# A minibinder against the transcriptional regulator MraZ

The binder covered a surface of MraZ, from Pseudomonadota, where helices, strands and loops brought together a patch of leucines and isoleucines. Charged side chains bordered this patch, and the site extended to a C-terminal tail of mixed acidic and nonpolar residues.

Target sequence: MFRGVNTLSLDSKGRMAIPTRYRDQLARSCNGQMVLTVNALDSDHCLLLYPQPEWEEIERKIMKLSSFNKQTRKLQRMLVGHATECEMDGNGRILLPPPLREFSGLNKEVVLIGQGNKFEIWDDGMWNTRRGEWLKDEGTGDDKLPPDLESLSL

Starting binder sequence: MSEETEEGIEEFGKLFIVEMRKNPLDPRALRQFIRLYKDPEFREIMAEGIPQALAVAKRALRDNPRTAGYILKFIFAQWKGALEERRAQ

Backbone model:
Amino acid sequence: MFRGVNTLSLDSKGRMAIPTRYRDQLARSCNGQMVLTVNALDSDHCLLLYPQPEWEEIERKIMKLSSFNKQTRKLQRMLVGHATECEMDGNGRILLPPPLREFSGLNKEVVLIGQGNKFEIWDDGMWNTRRGEWLKDEGTGDDKLPPDLESLSL
Amino acid sequence: MSEETEEGIEEFGKLFIVEMRKNPLDPRALRQFIRLYKDPEFREIMAEGIPQALAVAKRALRDNPRTAGYILKFIFAQWKGALEERRAQ
């Protein structure tokens, strides 16, 4: 289970060092083999980084969904078409390809966020802006459930 | 809308809430769902898709709970896209 917020810098080639605390778990779970893709499920401009076995299971399930629906095909194309296999190198770094960096608006400073079975990679500036928006919503908004959803019984 | 369809929408909603609450650090999907759940146009879109969506969601939860959240968010994204398309006309 991956947790934590890490502020990192890309090197001149666009590589990002995976924090040491995650490396042993990644070596054990996926031998450093990962998949990088875009966040196509909402309007956030970030990359998603999965251990390869986790992504392969997600991909398989998504690709079995009906493809006659235009939105389904669009999402499948976005997620699978941008998916790029990547491997952690001997120094614990992964390469973020230029097209993915351009899509997500990444500059030199990035934020790596552990979120359970995956990571998110954000531009540092965009992350701070979006986090500020989330904090304002949480402080003013109430996540009150609709009445018919308040009970989790039958 | 039939009673069976309403029950299916409610069941999906409960599954969605349970799954999104497993990752409380990112409240965005849950908040969006709660807002759209009340929207009549969005409910029409859910009604059209609920039989397949519910079957897929239940299968995902049985097969691998670790990836089920992503599959549920994918279904929600399909519905959001359909709503955006409908409103752009």

The binder had 89 residues and four helices. Helix 4 lay across the nonpolar patch with helix 3 beside it, while helices 1 and 2 met the tail. All structures and outcomes were computed, not measured. Each design was compared with its parent, the best design up to that point, and its mutations were carried forward only if it ranked better.

## Design 1: p.Phe74His and p.Ala82Ser

Both mutations fell in binder helix 4, where Phe74 rested among target Leu41, Ile62, Leu65, Leu75 and Leu79, and Ala82 grazed target Gln71. The design ranked worse than the parent and could not be placed reliably on the target. Polar histidine probably suited the aliphatic pocket poorly, although the serine may have contributed.

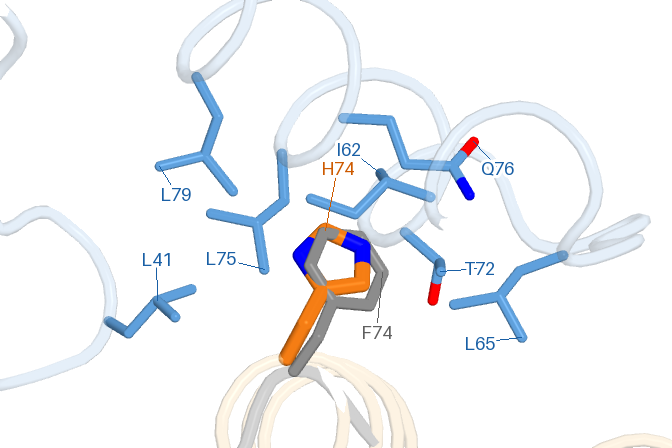
Binder p.Phe74His is shown with the old side chain gray, the new one orange and target residues, including Leu41, Ile62 and Leu75, blue. Only one of the repeated predictions is pictured each time, with dashes for its possible hydrogen bonds; the text follows the consensus of the predictions, so the two can differ.

## Design 2: p.Arg28Met

Arg28, in binder helix 2, formed a salt bridge with target Asp44 and leaned on target Trp134. With methionine there, the ranking was about the same. The new side chain kept the tryptophan contact and lost the salt bridge, which suggested that this charge pair added little to predicted binding.

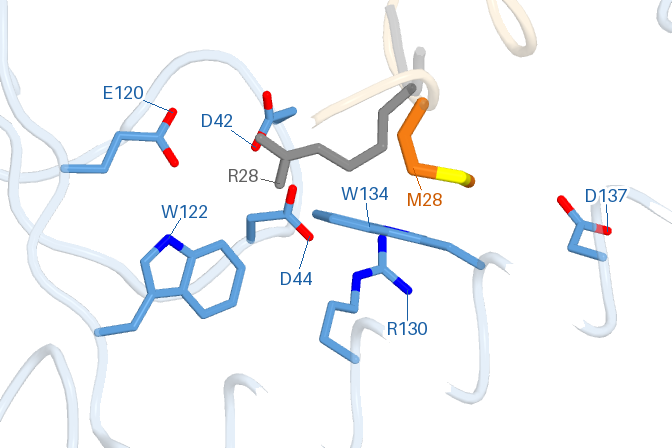
Binder p.Arg28Met is shown near target Asp44, Arg130 and Trp134.

## Design 3: p.Asp26Glu and p.Lys80Ser

Binder Asp26, in helix 2, sat near the like charge of target Glu120, and binder Lys80, in helix 4, hydrogen-bonded to the backbone of target Leu41. The design ranked roughly level with the parent. Glu26 preserved the like-charge pairing, Ser80 made no lasting contact, and binder Arg31 gained a salt bridge to target Asp137. The lysine's bond appeared dispensable or compensated.

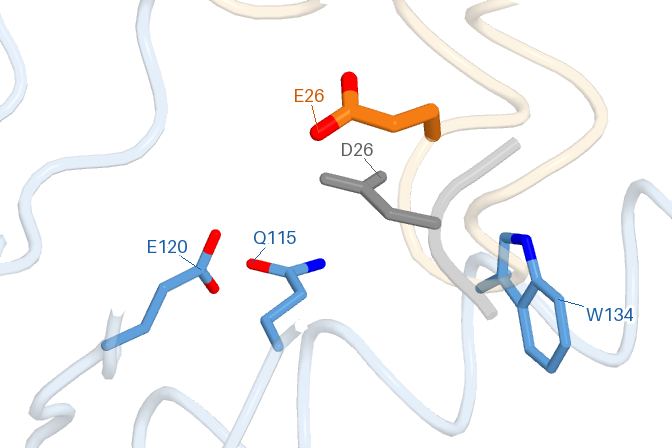
Binder p.Asp26Glu is shown with target Gln115, Glu120 and Trp134.

## Design 4: p.Arg21Val

Arg21, in binder helix 1, only brushed target Leu145. Valine ranked worse, and no dependable model of the complex emerged. So slight a contact did not explain the result, though β-branched valine may have destabilized the helix.

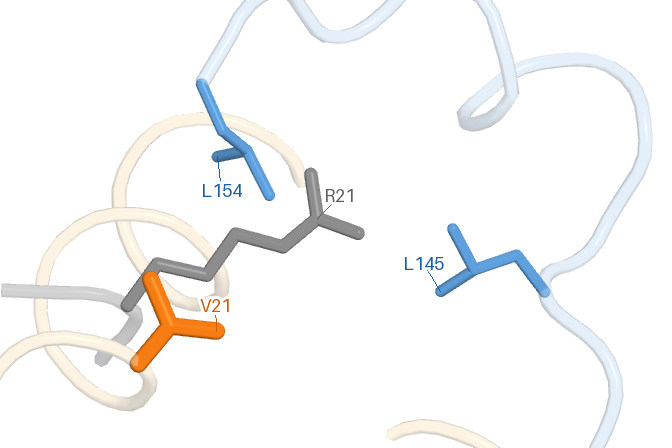
Binder p.Arg21Val is shown beside target Leu145 and Leu154.

## Design 5: p.Leu72Phe

Leu72 belonged to binder helix 4 but had no consistent partner on the target. The mutation left the ranking essentially unchanged. Phenylalanine did not engage the target either, and despite small contact shifts elsewhere, the position seemed to tolerate a larger nonpolar group without benefit.

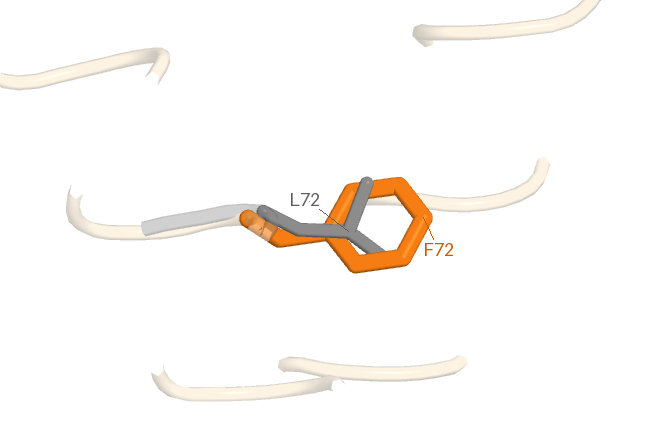
Binder p.Leu72Phe is shown with no target residue close enough to draw.

## Design 6: p.Leu15Ala and p.Thr67Asn

Binder Leu15, in helix 1, made no persistent target contact, whereas Thr67, in helix 4, lay against target Glu57 and Ile58. The pair ranked worse, leaving the binding geometry uncertain. Alanine might have loosened the binder's own packing, or asparagine might have fitted less well than threonine against the isoleucine.

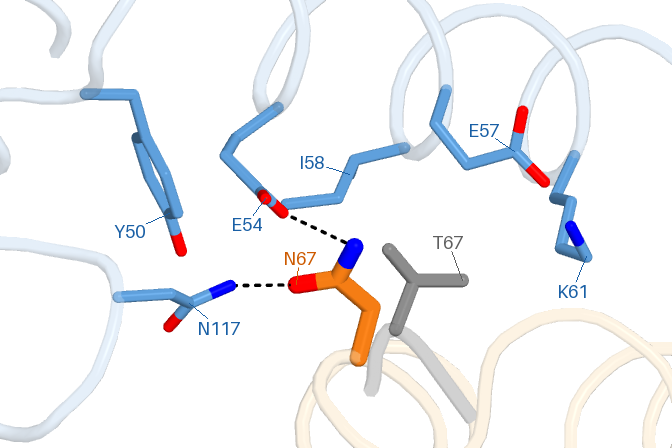
Binder p.Thr67Asn is shown among target Glu57, Ile58 and Lys61.

## Design 7: p.Arg31Lys and p.Phe74Met

Arg31, in binder helix 2, hydrogen-bonded to the backbone of target Trp134, touched target Asp137 and Glu138, and paired with target Asp143. Binder Phe74 filled the aliphatic pocket. This design ranked far worse and yielded no trustworthy placement. Charge and hydrophobicity had been conserved, so the loss probably reflected a need for arginine's hydrogen-bonding geometry, phenylalanine's rigid ring, or both.

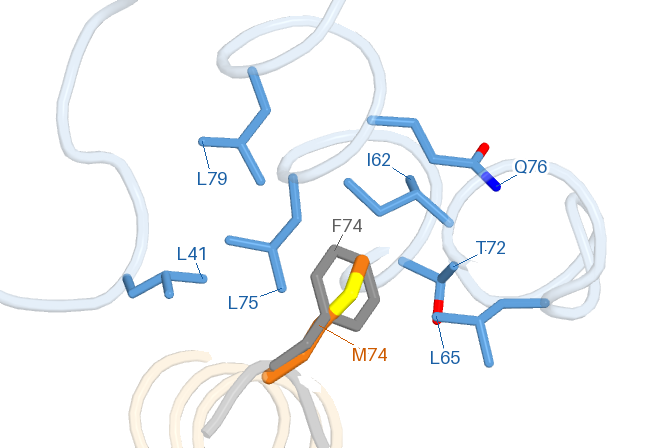
Binder p.Phe74Met is shown with target Leu41, Ile62, Leu65 and Leu79.

## Design 8: p.Ile34Gln and p.Asp63Tyr

Binder Ile34, in helix 2, nestled against Leu145 and Pro146 of the target's tail, and binder Asp63, in helix 3, just reached target Lys61. The result ranked worse, and its contacts could not be assigned with confidence. A polar amide against the nonpolar part of the tail was a plausible cause, but the tyrosine's effect was not separated.

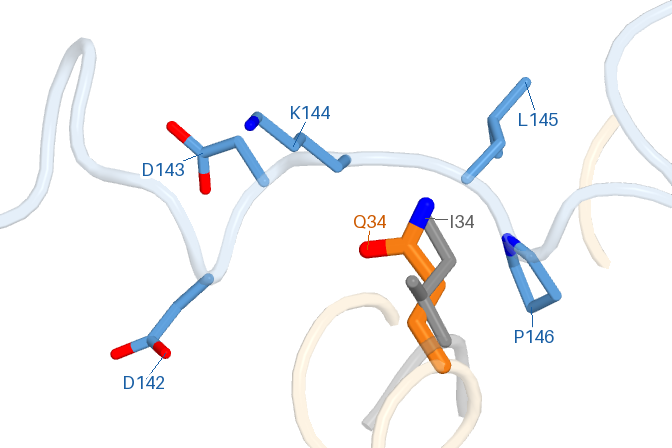
Binder p.Ile34Gln is shown alongside target Asp143, Leu145 and Pro146.

## Design 9: p.Tyr70Ser and p.Glu85Tyr

In binder helix 4, Tyr70 contacted target Leu41, Tyr50, Ile58, Ile62 and Leu79, while Glu85 formed a salt bridge with target Lys70. Together the mutations ranked worse, with no well-defined complex. Serine presumably left much of the nonpolar patch uncovered, though removing the charge pair could also have mattered.

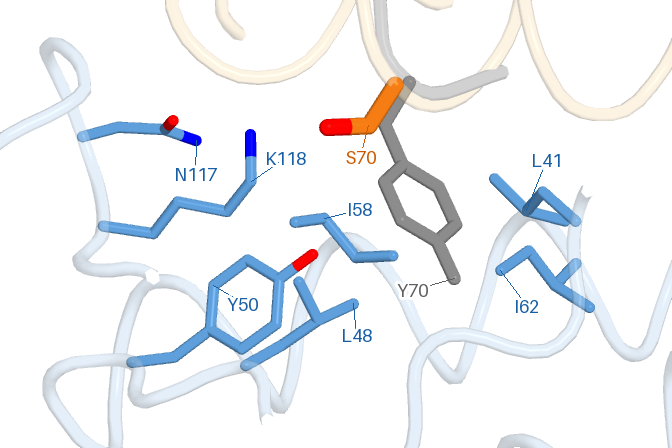
Binder p.Tyr70Ser is shown with target Leu41, Tyr50, Ile58 and Ile62.

## Design 10: p.Tyr37Trp and p.Gln78Ser

Binder Tyr37, in helix 2, lay on target Pro146, Asp148 and Leu149 and hydrogen-bonded to the aspartate. Binder Gln78, in helix 4, hydrogen-bonded to target Thr72. The design ranked better and became the parent.

Trp37 kept the bond to the tail and much of the packing. Ser78 lost the glutamine's hydrogen bond but touched target Phe68, Gln71 and Thr72, and binder Ala53 and Ile75 also reached Phe68. A smaller residue may have let the binder settle against that ring, although neither mutation was tested alone.

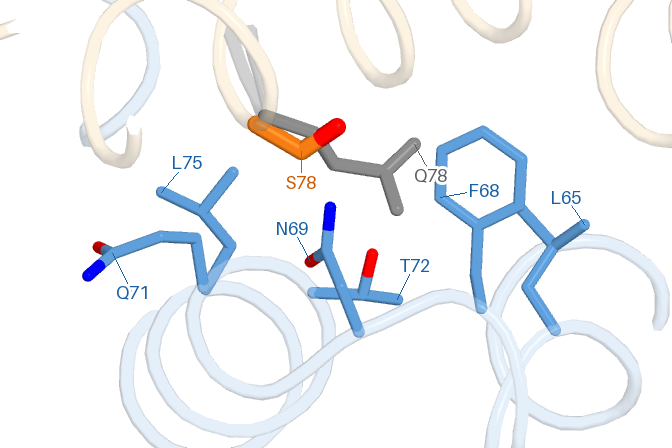
Binder p.Gln78Ser is shown near target Phe68, Gln71 and Thr72.

## Design 11: p.Trp37Tyr and p.Phe74Trp

Binder Trp37 held target Pro146, Asp148 and Leu149, while binder Phe74 now touched target Thr72 and Gln76 as well as its aliphatic partners. The combination ranked worse. Tyr37 resumed its earlier contacts, but Trp74 lacked those with target Leu65 and Thr72, and binder Tyr70 left target Tyr50. The larger ring may have fitted the pocket awkwardly, though the reversion could have shared the cost.

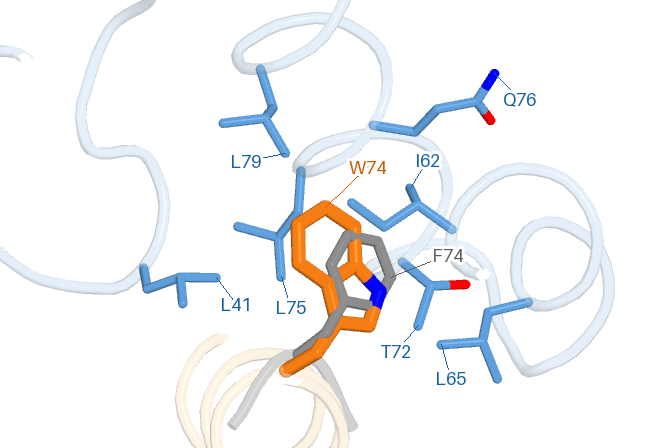
Binder p.Phe74Trp is shown among target Leu41, Leu65, Thr72 and Leu79.

## Design 12: p.Ala60Glu and p.Gly81His

Binder Ala60, in helix 3, and Gly81, in helix 4, made only glancing contact with target Lys61 and Gln71, respectively. The ranking hardly moved. Glu60 formed a salt bridge with Lys61, and His81 rested on target Gln71 and Leu75. The cost of desolvating and ordering these side chains may have offset the added contacts.

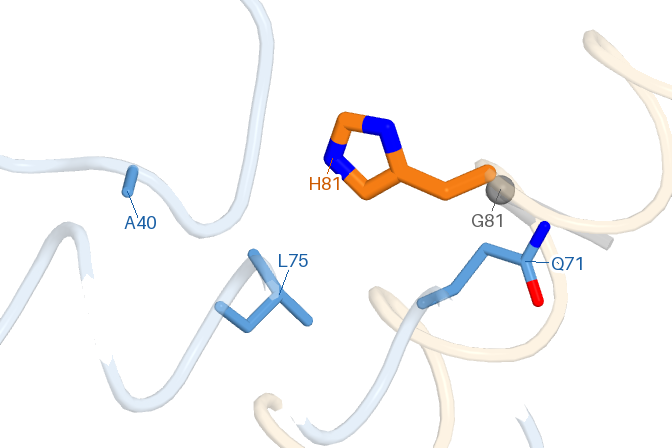
Binder p.Gly81His is shown with target Ala40, Gln71 and Leu75.

## Design 13: p.Ile17Leu and p.Asp63Ser

Ile17, in binder helix 1, touched target Leu145 and Leu149, and in this parent binder Asp63 formed a salt bridge with target Lys61. The design ranked about the same. Leucine retained the tail contacts and serine hydrogen-bonded to the lysine, so each seemed an adequate substitute.

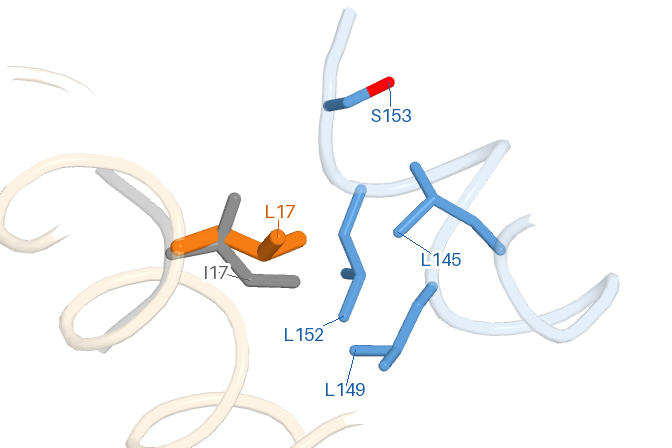
Binder p.Ile17Leu is shown beside target Leu145, Leu149 and Leu152.

## Design 14: p.Gly49Asn

Gly49, in binder helix 3, scarcely met target Phe68. Asparagine ranked better and was carried forward. It lay against Phe68 and hydrogen-bonded to that residue's backbone. Binder Ser78 also gained a bond to target Thr72, while binder Arg31 lost its bond to target Trp134. This lone mutation accounted for the gain, probably by covering more of the Phe68 loop.

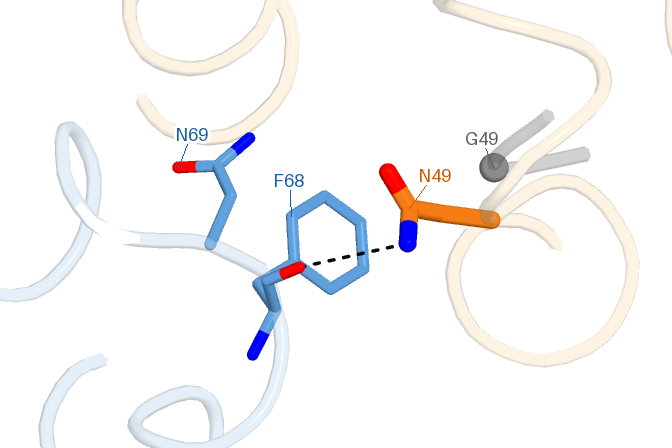
Binder p.Gly49Asn is shown next to target Phe68 and Asn69.

## Design 15: p.Tyr70Trp and p.Phe74Lys

Binder Tyr70 now contacted target Leu41, Leu48 and Ile58, and one helical turn away, binder Phe74 occupied its pocket. Replacing both gave a design that ranked far worse and had no reliable bound arrangement. Burying a lysine charge among leucines would be costly, and tryptophan may have added crowding.

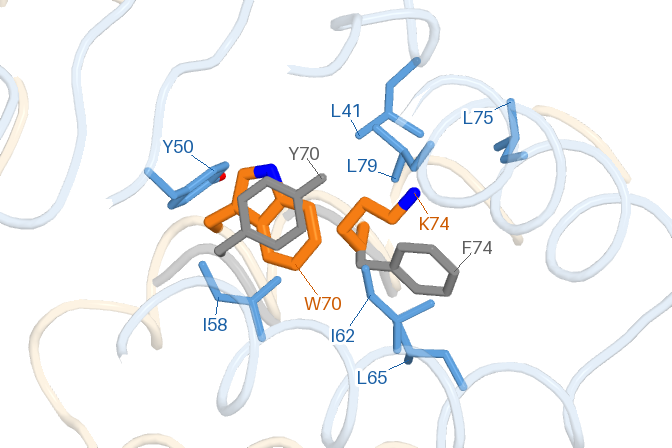
Binder p.Tyr70Trp and p.Phe74Lys are shown with target Leu41, Ile58, Ile62 and Leu79.

## Design 16: p.Pro27Arg and p.Arg59Glu

Neither Pro27, in binder helix 2, nor Arg59, in helix 3, had a stable target contact. The design ranked far better, and both mutations were kept. Arg27 formed a salt bridge with target Glu138, while Glu59 paired with target Lys64 and lay against target Lys61. Binder Leu25 also took over from Arg28 against target Trp134, and binder Asn49 lost its hydrogen bond to the target backbone.

Each new charge complemented its surroundings, which probably helped, and removing proline may have adjusted helix 2. The individual contributions remained unknown.

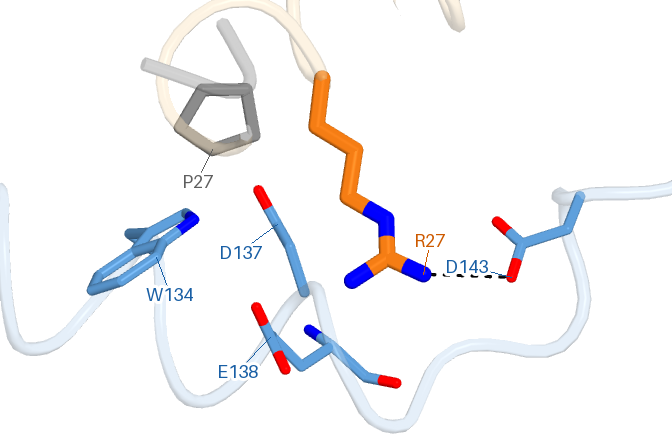
Binder p.Pro27Arg is shown near target Trp134, Asp137, Glu138 and Asp143.

## Design 17: p.Val56Gln and p.Gly81Leu

Val56, in binder helix 3, sat against target Lys61, Lys64 and Leu65, while binder Gly81 skimmed target Gln71. This pair ranked worse than the parent. Gln56 touched target Leu65 and Phe68, and Leu81 reached target Gln71, Lys74 and Leu75. Binder Glu59 and Ala60 lost their packing against target Lys61, suggesting that one or both larger residues had displaced helix 3.

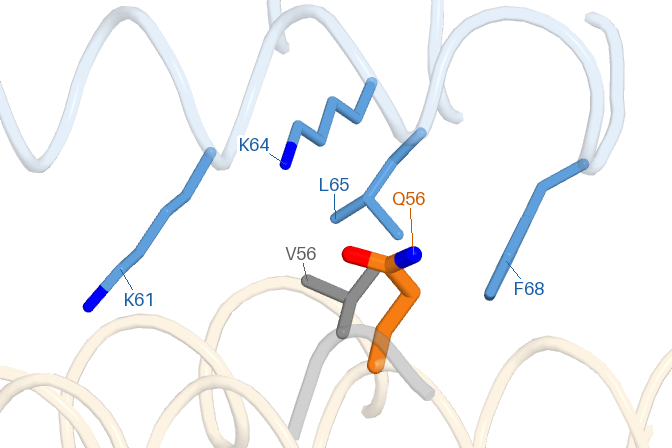
Binder p.Val56Gln is shown with target Lys61, Lys64, Leu65 and Phe68.

## Design 18: p.Trp37Tyr and p.Tyr70Phe

Binder Trp37 lay on target Pro146, Asp148 and Leu149, and binder Tyr70 on target Leu41, Leu48, Ile58 and Leu79. The design ranked better, and both mutations were retained. Each new ring kept its predecessor's partners, including the hydrogen bond from position 37 to Asp148, and binder Lys14 regained target Leu149. Removing a hydroxyl from nonpolar surroundings at position 70 was a plausible benefit, though it was not isolated from the reversion.

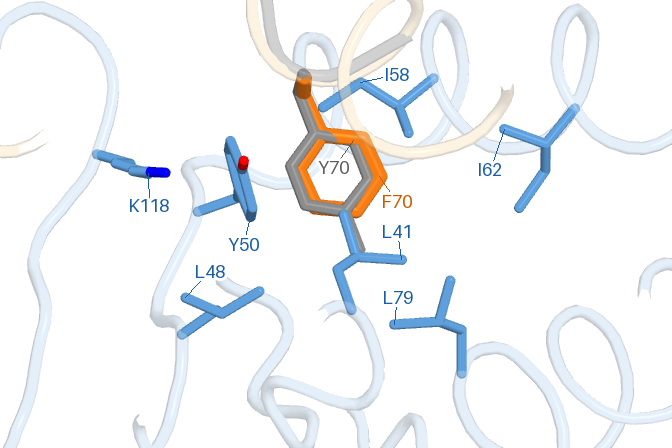
Binder p.Tyr70Phe is shown among target Leu41, Leu48, Ile58 and Leu79.

## The resulting binder

Design 18 was the best overall, ranking far better than the start, and its interface was predicted with confidence. It carried p.Pro27Arg, p.Gly49Asn, p.Arg59Glu, p.Tyr70Phe and p.Gln78Ser, with position 37 back at tyrosine.

Final binder sequence: MSEETEEGIEEFGKLFIVEMRKNPLDRRALRQFIRLYKDPEFREIMAENIPQALAVAKEALRDNPRTAGFILKFIFASWKGALEERRAQ

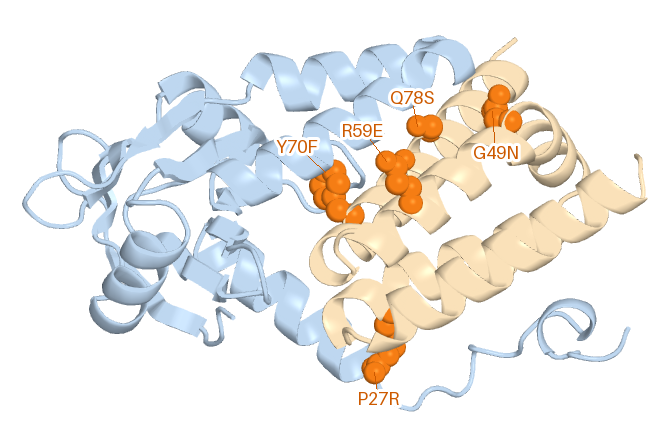
The final complex is shown with the target pale blue, the binder pale orange and the side chains that differ from the start as orange spheres.

## What the predictions favored against MraZ

The predictions favored a nonpolar center on binder helix 4, with phenylalanines at positions 70 and 74 against the patch around target Leu41 and Leu79. Every design that replaced Phe74, whether with a polar, flexible, larger or charged residue, ranked worse or far worse, although each carried a second mutation. Nearby, the favored binder had a small serine at 78 and an asparagine at 49, meeting target Thr72 and Phe68, respectively. It held the target's tail with aliphatic residues at 17 and 34 and a hydrogen-bonding aromatic ring at 37.

At the edges, the predictions favored complementary charge: binder Glu59 toward target Lys61 and Lys64, and binder Arg27 and Arg31 toward the target's acidic stretch from Asp137 to Asp143. The Arg27 salt bridge was not evident in the final model, however, and adding or removing a salt bridge elsewhere sometimes made no difference.

Besides replacing Phe74, the changes to avoid were valine at binder position 21 and, on the weaker evidence of paired mutations, serine or tryptophan at 70, lysine at 31, and polar amides at the packing positions 34, 56 and 67.